A binder for this site on a helix-turn-helix transcriptional regulator from Desulfovibrionaceae had to match a surface of mixed chemistry. Basic and acidic side chains lay close together, among small hydrophobic groups and exposed stretches of backbone, so a charge that suited one neighbor could repel the next. The binder was a nanobody of 122 residues, numbered here sequentially along the chain. All structures and binding effects below were predicted by a model, and none was measured experimentally.

Target sequence: MFKSNIKKIMNEKKVTIRDAVEVSGLSSATIHKLRDDEGIAECRLSTLAKIGSALGVKTKRLYDEVEDRMVEKE

Starting nanobody sequence: QVQLVESGGGSVQAGGSLRLSCAASGSISRFSRIGWYRQAPGKQRELVAAITSDDGTSYADFVKGRFTISRDNAKNTVYLQMNSLKPEDTAVYYCKATLESGSSDGGDYDYWGQGTQVTVSS

A model of the two together, with the target as the first chain:
Amino acid sequence: MFKSNIKKIMNEKKVTIRDAVEVSGLSSATIHKLRDDEGIAECRLSTLAKIGSALGVKTKRLYDEVEDRMVEKE
Amino acid sequence: QVQLVESGGGSVQAGGSLRLSCAASGSISRFSRIGWYRQAPGKQRELVAAITSDDGTSYADFVKGRFTISRDNAKNTVYLQMNSLKPEDTAVYYCKATLESGSSDGGDYDYWGQGTQVTVSS
Repeated sequence: MFKSNIKKIMNEKKVTIRDAVEVSGLSSATIHKLRDDEGIAECRLSTLAKIGSALGVKTKRLYDEVEDRMVEKE
Repeated sequence: QVQLVESGGGSVQAGGSLRLSCAASGSISRFSRIGWYRQAPGKQRELVAAITSDDGTSYADFVKGRFTISRDNAKNTVYLQMNSLKPEDTAVYYCKATLESGSSDGGDYDYWGQGTQVTVSS
């Protein structure tokens, strides 16, 4: 599964939703989806490149691939 | 209406330094955020550095400590000191400022400069 780092990076880089919209050309709705784990898992790499540029990071920083340890319990 | 004018661009050899200035026609203390962005031909505009009204700073990862953003409220100017320049830094550099409109009924306003060319040759 994938974890979105976009909310954390926006705070670190001091980039607001409005800044990200204006620089990336993505809609506010798209940026909100990308800030969620489920939303980032379903996006195109080209979409990630656009918000990555707005945040000053490469696409690989925008997410982590994590193991789902909760699944083994039940 | 606020105008932003970038200056300080030019040509320099790799390893050199440039200092970019972003002069505002009004008081920069009213801006909640001022940032530098850059765009090379055919590429996406990307963040370089930002400074907030409380003097918090942030930098794009590619900066790696080579650039420093600062401001001088008395001169209404934000600076980007660029050291250890690389050919990859070649781009038009833009200043962007966010002006808070004030209280409950105002939206924020964004202003862009027209850009200054930075060219770094090997």

The nanobody initially used both its framework and its three binding loops, the CDRs. Framework residues Tyr37 and Trp112 lay against the target's Val23, Leu47 met the target's Ser53 and Leu55, and Asp61 formed salt bridges with the target's Lys13 and Arg61. CDR1 and CDR2 approached the target around Lys13 and Lys14, while CDR3 faced a target helix bearing Arg18, Asp19 and Glu22.

## Variant 1: positions 33 and 58

Changing arginine 33 to tyrosine and serine 58 to alanine made the nanobody far less likely to bind, by the model. In CDR1, Arg33 had formed a salt bridge with the target's Asp19. In CDR2, Ser58 had hydrogen-bonded to the backbone of the target's Lys13. The substitutions removed the charge and the hydroxyl together, and no reliable complex emerged to show which mattered.

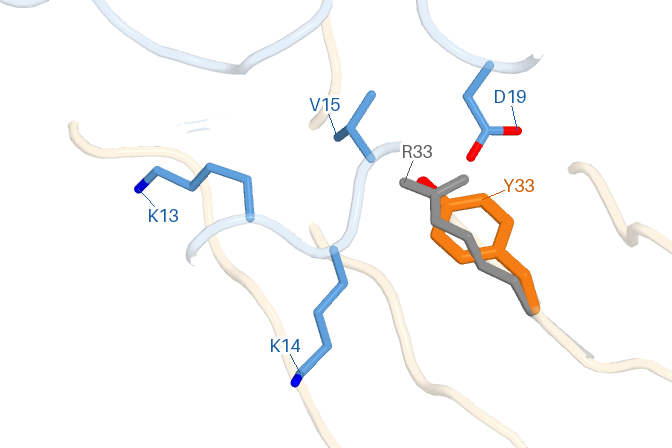
Arginine 33 to tyrosine, overlaid on the earlier pose near target Lys14 and Asp19, with the old side chain gray, the new one orange and target residues blue. Only one of the repeated predictions is pictured each time, with dashes for its possible hydrogen bonds; the discussion ignores those that don't recur across predictions.

## Variant 2: position 110

The substitution of aspartate 110 to glutamine left the prediction about level with the starting design. This CDR3 aspartate had paired with the target's Arg18 but also sat near its acidic Asp19 and Glu22. Glutamine rested against Arg18 and Glu22 without a charge, so lost attraction and relieved repulsion may have roughly cancelled.

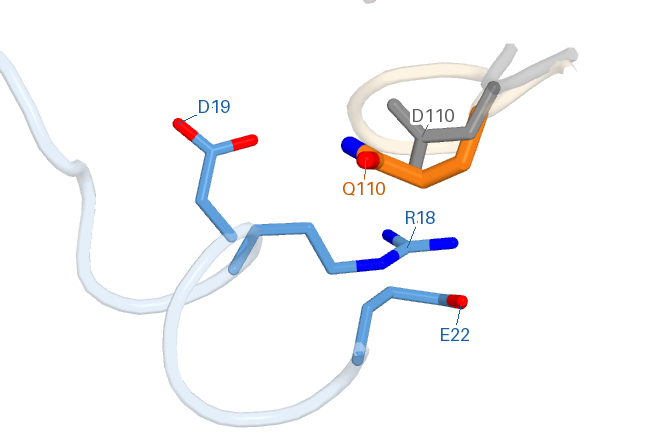
Aspartate 110 to glutamine, beside target Arg18, Asp19 and Glu22.

## Variant 3: positions 58 and 110

With serine 58 to tryptophan and aspartate 110 to tyrosine, the variant came out far behind in the prediction. Both positions had held short polar side chains close against the target. Aromatic rings may have crowded either one, but the model could not place this variant with confidence.

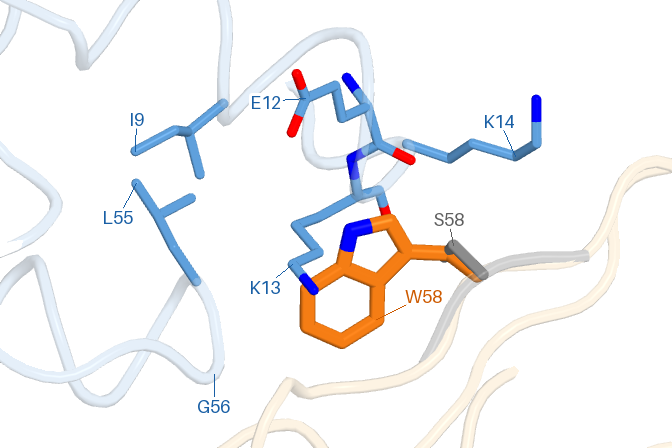
Serine 58 to tryptophan, overlaid on the earlier pose near target Glu12, Lys13 and Lys14.

## Variant 4: positions 56 and 58

Glycine 56 to isoleucine, combined with serine 58 to asparagine, left the nanobody much less likely to bind, by the model. Gly56 had only grazed the target's Lys14, but glycine permits backbone angles that isoleucine resists. A distorted CDR2 or the loss of Ser58's hydrogen bond could account for the result, though no dependable pose was available to check.

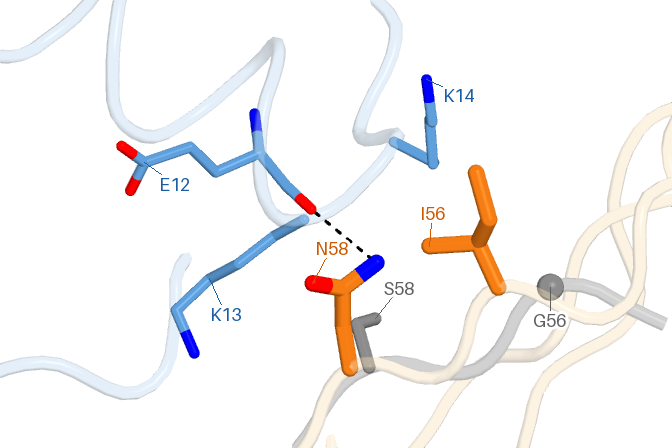
Glycine 56 to isoleucine and serine 58 to asparagine, with target Glu12, Lys13 and Lys14.

## Variant 5: position 59

A variant carrying tyrosine 59 to glutamine came out ahead in the prediction. This CDR2 residue hydrogen-bonded to the target's Lys13 through its own backbone, both before and after, so the contacts did not explain the gain. Gln59 was carried forward in the best design so far.

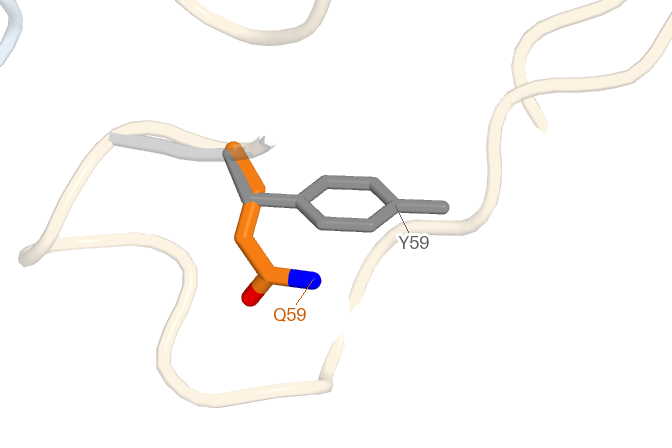
Tyrosine 59 to glutamine, with no target residue close enough to be drawn.

## Variant 6: position 57

After threonine 57 to valine, the design fell far behind in the prediction and had no trustworthy pose. Thr57 had made only marginal contact with the target's Lys14. Valine has nearly the same shape, with a methyl in place of the hydroxyl, which suggested that polarity mattered at this point in CDR2.

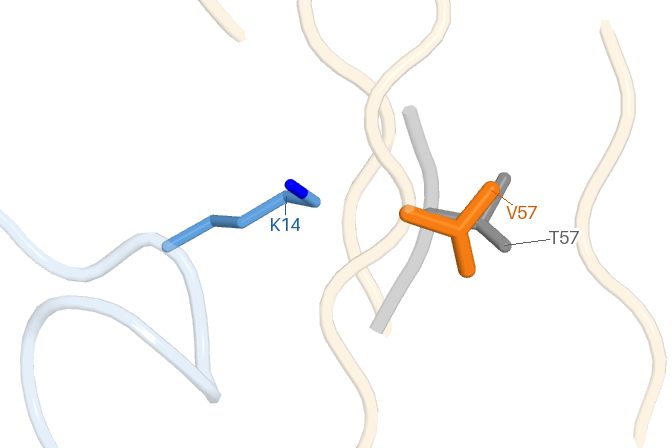
Threonine 57 to valine, overlaid on the earlier pose beside target Lys14.

## Variant 7: positions 52 and 110

The model judged a variant with threonine 52 to aspartate and aspartate 110 to arginine far less likely to bind. Thr52 in CDR2 had lain against the target's Lys14, and Asp110 had paired with the target's Arg18. An arginine at 110 could repel that former partner, but with paired substitutions and an uncertain structure, the cause remained open.

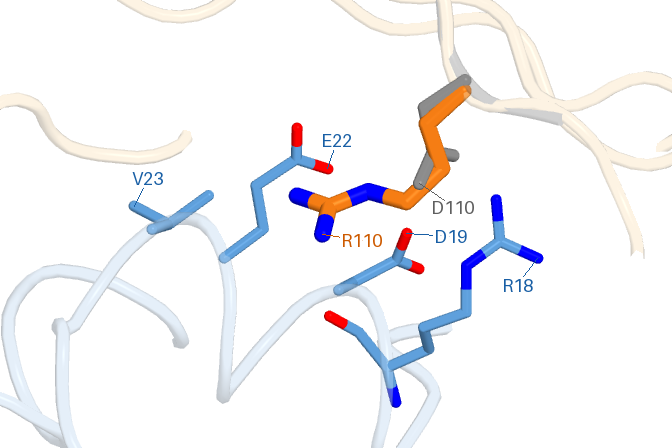
Aspartate 110 to arginine, overlaid on the earlier pose near target Arg18, Asp19 and Glu22.

## Variant 8: positions 57 and 58

Threonine 57 to isoleucine together with serine 58 to arginine came out far behind in the prediction. No convincing complex formed in the model. Isoleucine removed the polarity at 57, as valine had, while arginine brought a long positive side chain to where serine had nestled against the target's Lys13 and Lys14. Either might have been enough.

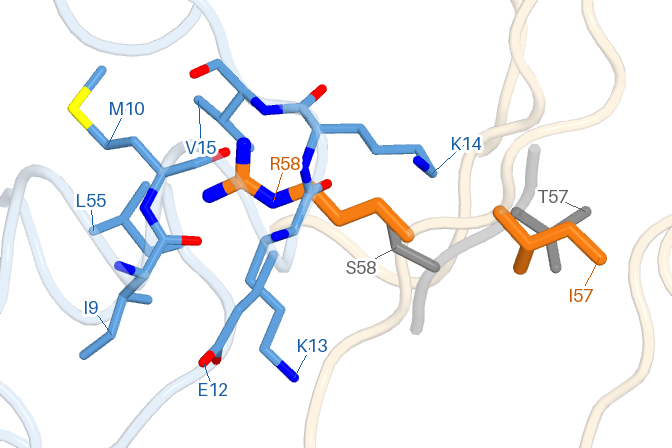
Threonine 57 to isoleucine and serine 58 to arginine, overlaid on the earlier pose near target Lys13 and Lys14.

## Variant 9: positions 33 and 109

With arginine 33 to histidine and tyrosine 109 to glycine, the nanobody was about as likely to bind as the best design so far, by the model. His33 replaced the salt bridge to the target's Asp19 with a hydrogen bond, so that charge pair appeared dispensable. Position 109 in CDR3 only brushed the target's Arg18, with or without its ring.

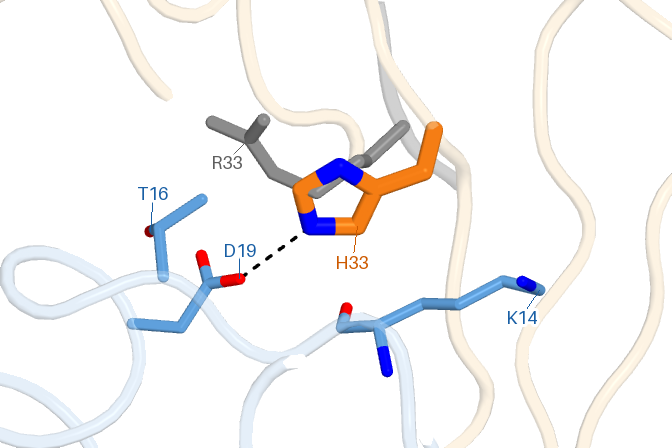
Arginine 33 to histidine, beside target Lys14, Thr16 and Asp19.

## Variant 10: positions 33 and 110

Pairing arginine 33 to histidine with aspartate 110 to serine put the variant ahead in the prediction. His33 now rested on the target's Lys14 and Thr16, and the nanobody's Leu47 gained contact with the target's Lys13 and Val15. Ser110 gave up the salt bridge to the target's Arg18 and hydrogen-bonded to its Glu22.

A hydroxyl donor plausibly suited that acidic neighbor better than another carboxylate had. Neither substitution was tested alone, however, and both entered the best design so far.

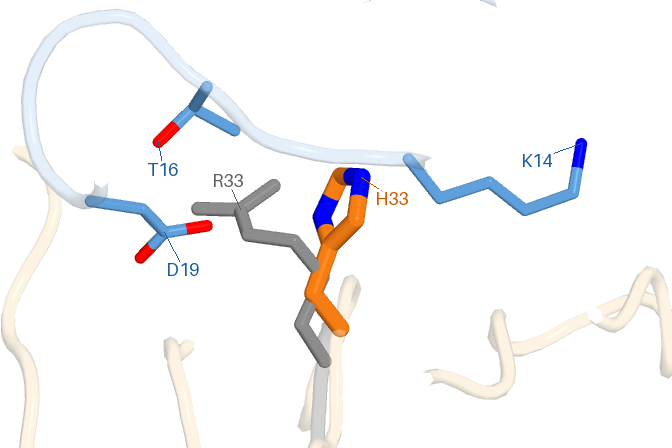
Arginine 33 to histidine, with target Lys14, Thr16 and Asp19.

## Variant 11: position 96

The single substitution of lysine 96 to tyrosine made binding far less likely, by the model, which found no secure pose. From the base of CDR3, Lys96 had formed salt bridges with the target's Asp19 and Glu22. A flexible, positive side chain probably served those carboxylates in a way that a rigid, neutral ring could not.

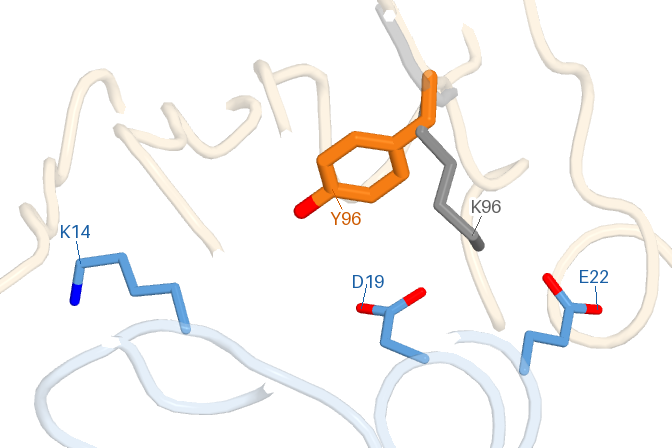
Lysine 96 to tyrosine, overlaid on the earlier pose near target Asp19 and Glu22.

## Variant 12: positions 33 and 54

Histidine 33 to tyrosine with aspartate 54 to phenylalanine finished far behind in the prediction, without a well-defined complex. His33 had fitted against the target's Lys14 and Thr16, whereas Asp54 in CDR2 had no lasting target contact. Tyrosine at 33 had also accompanied the large loss in variant 1, which made it suspect, although it was never isolated.

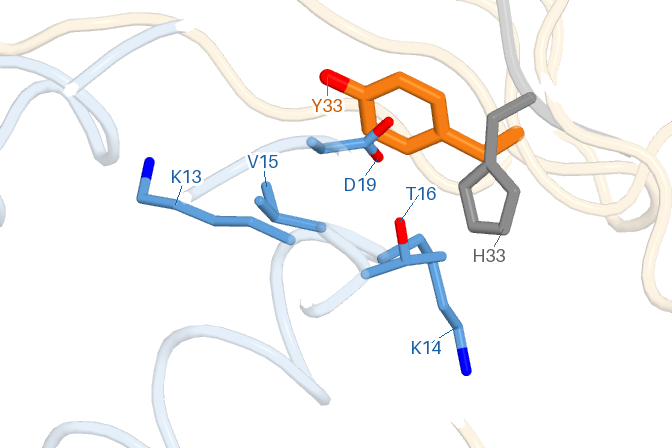
Histidine 33 to tyrosine, near target Lys14, Thr16 and Asp19.

## Variant 13: positions 108 and 109

Changing aspartate 108 to glutamine and tyrosine 109 to glycine made the nanobody more likely to bind, by the model. The backbone hydrogen bond from position 108 to the target's Arg18 disappeared, but the backbones of Gly109 and Leu99 now bonded to that arginine. The nanobody's Thr98 also settled against the target's Arg18 and Asp19.

Glycine's flexibility may have helped CDR3 rearrange, although Gly109 had brought no evident gain in the different setting of variant 9. Both substitutions were kept in the best design so far.

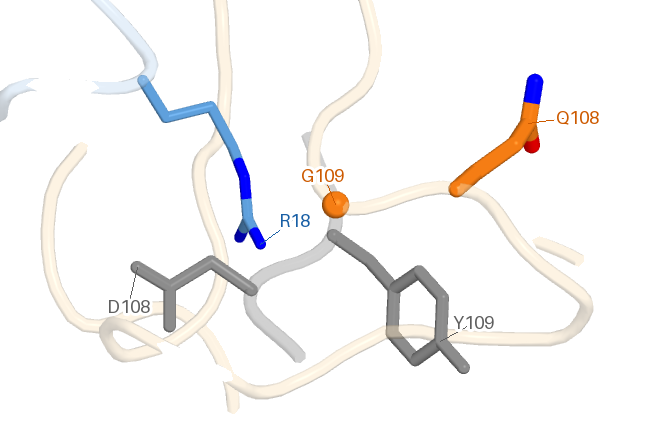
Aspartate 108 to glutamine and tyrosine 109 to glycine, beside target Arg18.

## Variant 14: position 57

Threonine 57 to glutamate came out neither ahead nor behind in the prediction. Like threonine, glutamate scarcely reached the target's Lys14, and it formed no salt bridge. The nanobody's Leu99 lost its backbone bond to the target's Arg18 at no apparent cost. Set beside the earlier valine and isoleucine variants, this supported a preference for polar residues at 57.

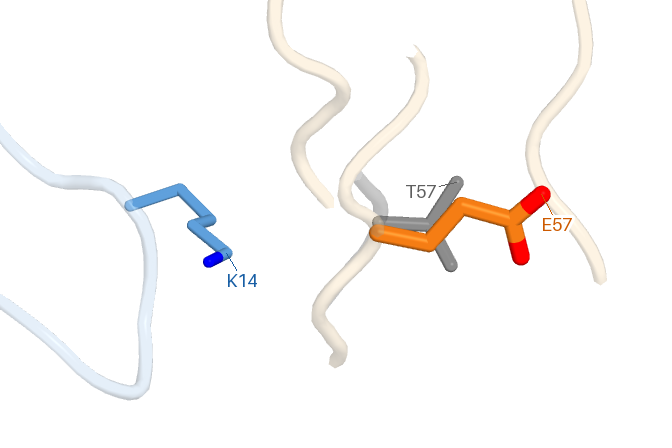
Threonine 57 to glutamate, beside target Lys14.

## Variant 15: positions 56 and 58

On the updated design, glycine 56 to isoleucine with serine 58 to asparagine came out far behind in the prediction. This time a pose could be examined. Ile56 made no stable contact, and Asn58 hydrogen-bonded to the target's backbone at Glu12 instead of Lys13. The nanobody's His33 gained hydrogen bonds, but its Leu47 lost contact with the target's Lys13 and Val15, suggesting that the interface had shifted unfavorably.

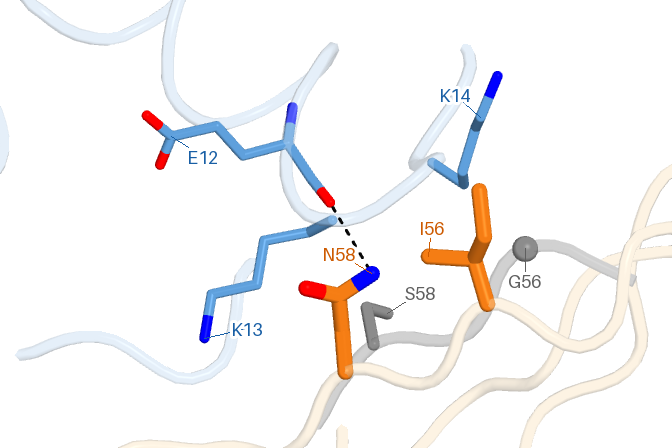
Glycine 56 to isoleucine and serine 58 to asparagine, near target Glu12, Lys13 and Lys14.

## Variant 16: positions 56 and 99

The combination of glycine 56 to glutamine and leucine 99 to tyrosine was less likely to bind, by the model. Gln56 gained a hydrogen bond to the target's Lys14. In CDR3, however, Tyr99 lost touch with the target, and the backbone bonds from Ser103 and Gly109 to the target's Arg18 also vanished. Those losses apparently outweighed the new bond.

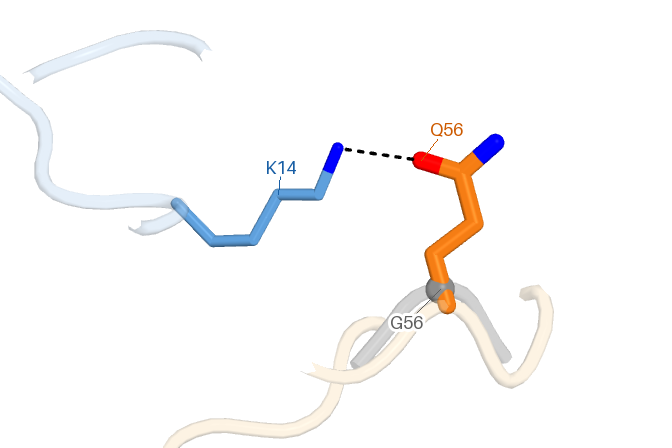
Glycine 56 to glutamine, beside target Lys14.

## Variant 17: position 99

On its own, leucine 99 to phenylalanine came out behind in the prediction. Position 99 and the nanobody's Ser103 lost their backbone bonds to the target's Arg18, and Thr98 of the same loop withdrew from the target's Arg18 and Asp19. Together with the tyrosine variant, this suggested that an aromatic ring here disturbed the wider shape of CDR3.

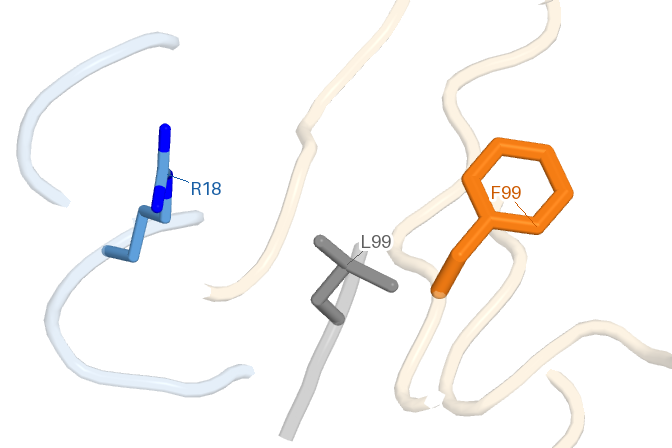
Leucine 99 to phenylalanine, beside target Arg18.

## Variant 18: positions 52 and 98

With threonine 52 to arginine and threonine 98 to proline, the variant was far less likely to bind, by the model. Arg52 still touched the target's Lys14 but placed a like charge beside it. Pro98 lost threonine's hydrogen bond to the target's Asp19 and its packing against Arg18 and Asp19. Repulsion and a stiffened CDR3 could each have contributed.

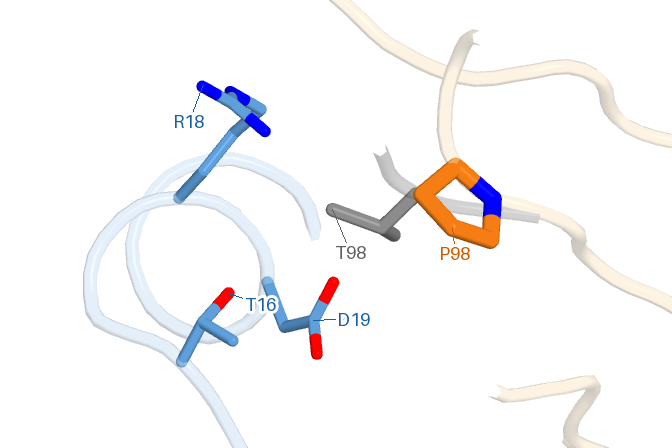
Threonine 98 to proline, near target Thr16, Arg18 and Asp19.

## The final design

Variant 13 was the best overall. It carried His33, Gln59, Gln108, Gly109 and Ser110, came out far ahead of the starting nanobody in the prediction, and had a confidently modelled interface.

Final sequence: QVQLVESGGGSVQAGGSLRLSCAASGSISRFSHIGWYRQAPGKQRELVAAITSDDGTSQADFVKGRFTISRDNAKNTVYLQMNSLKPEDTAVYYCKATLESGSSDGGQGSYWGQGTQVTVSS

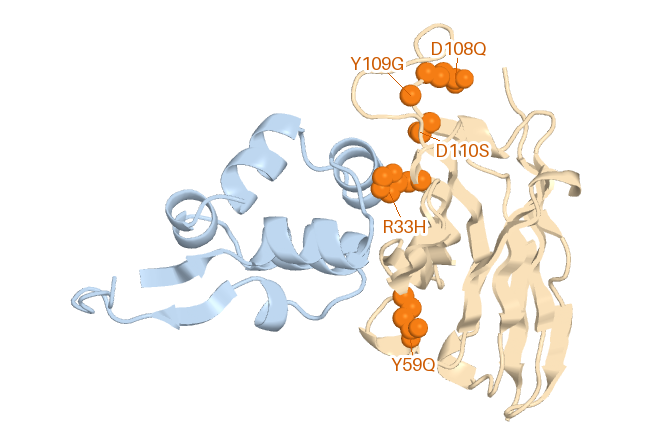
The final complex, with the target pale blue, the nanobody pale orange and side chains that differ from the start as orange spheres.

Against the target's Arg18, Asp19 and Glu22, the predictions favored a positive lysine at nanobody position 96, with small hydroxyl-bearing neighbors in Thr98 and Ser110. Arg18 was held by the CDR3 backbone at Leu99, Ser103 and Gly109, without an acidic partner. Near the target's Lys13 and Lys14, the favored design had a compact histidine at 33, small residues at 52, 56 and 58, a polar residue at 57 and glutamine at 59.

The framework, never varied, supplied the rest. Its Tyr37 and Trp112 covered the target's Val23, Leu47 offered a hydrophobic side chain to the target's Val15 and Leu55, and Asp61 offered a negative charge to the target's Lys13 and Arg61.

The predictions argued most directly against aromatic residues at nanobody positions 96 and 99 and a hydrophobic residue at 57. Evidence from paired substitutions also cautioned against replacing Ser58, enlarging Gly56, or introducing tyrosine at 33, charge at 52, proline at 98 or a bulky side chain at 110.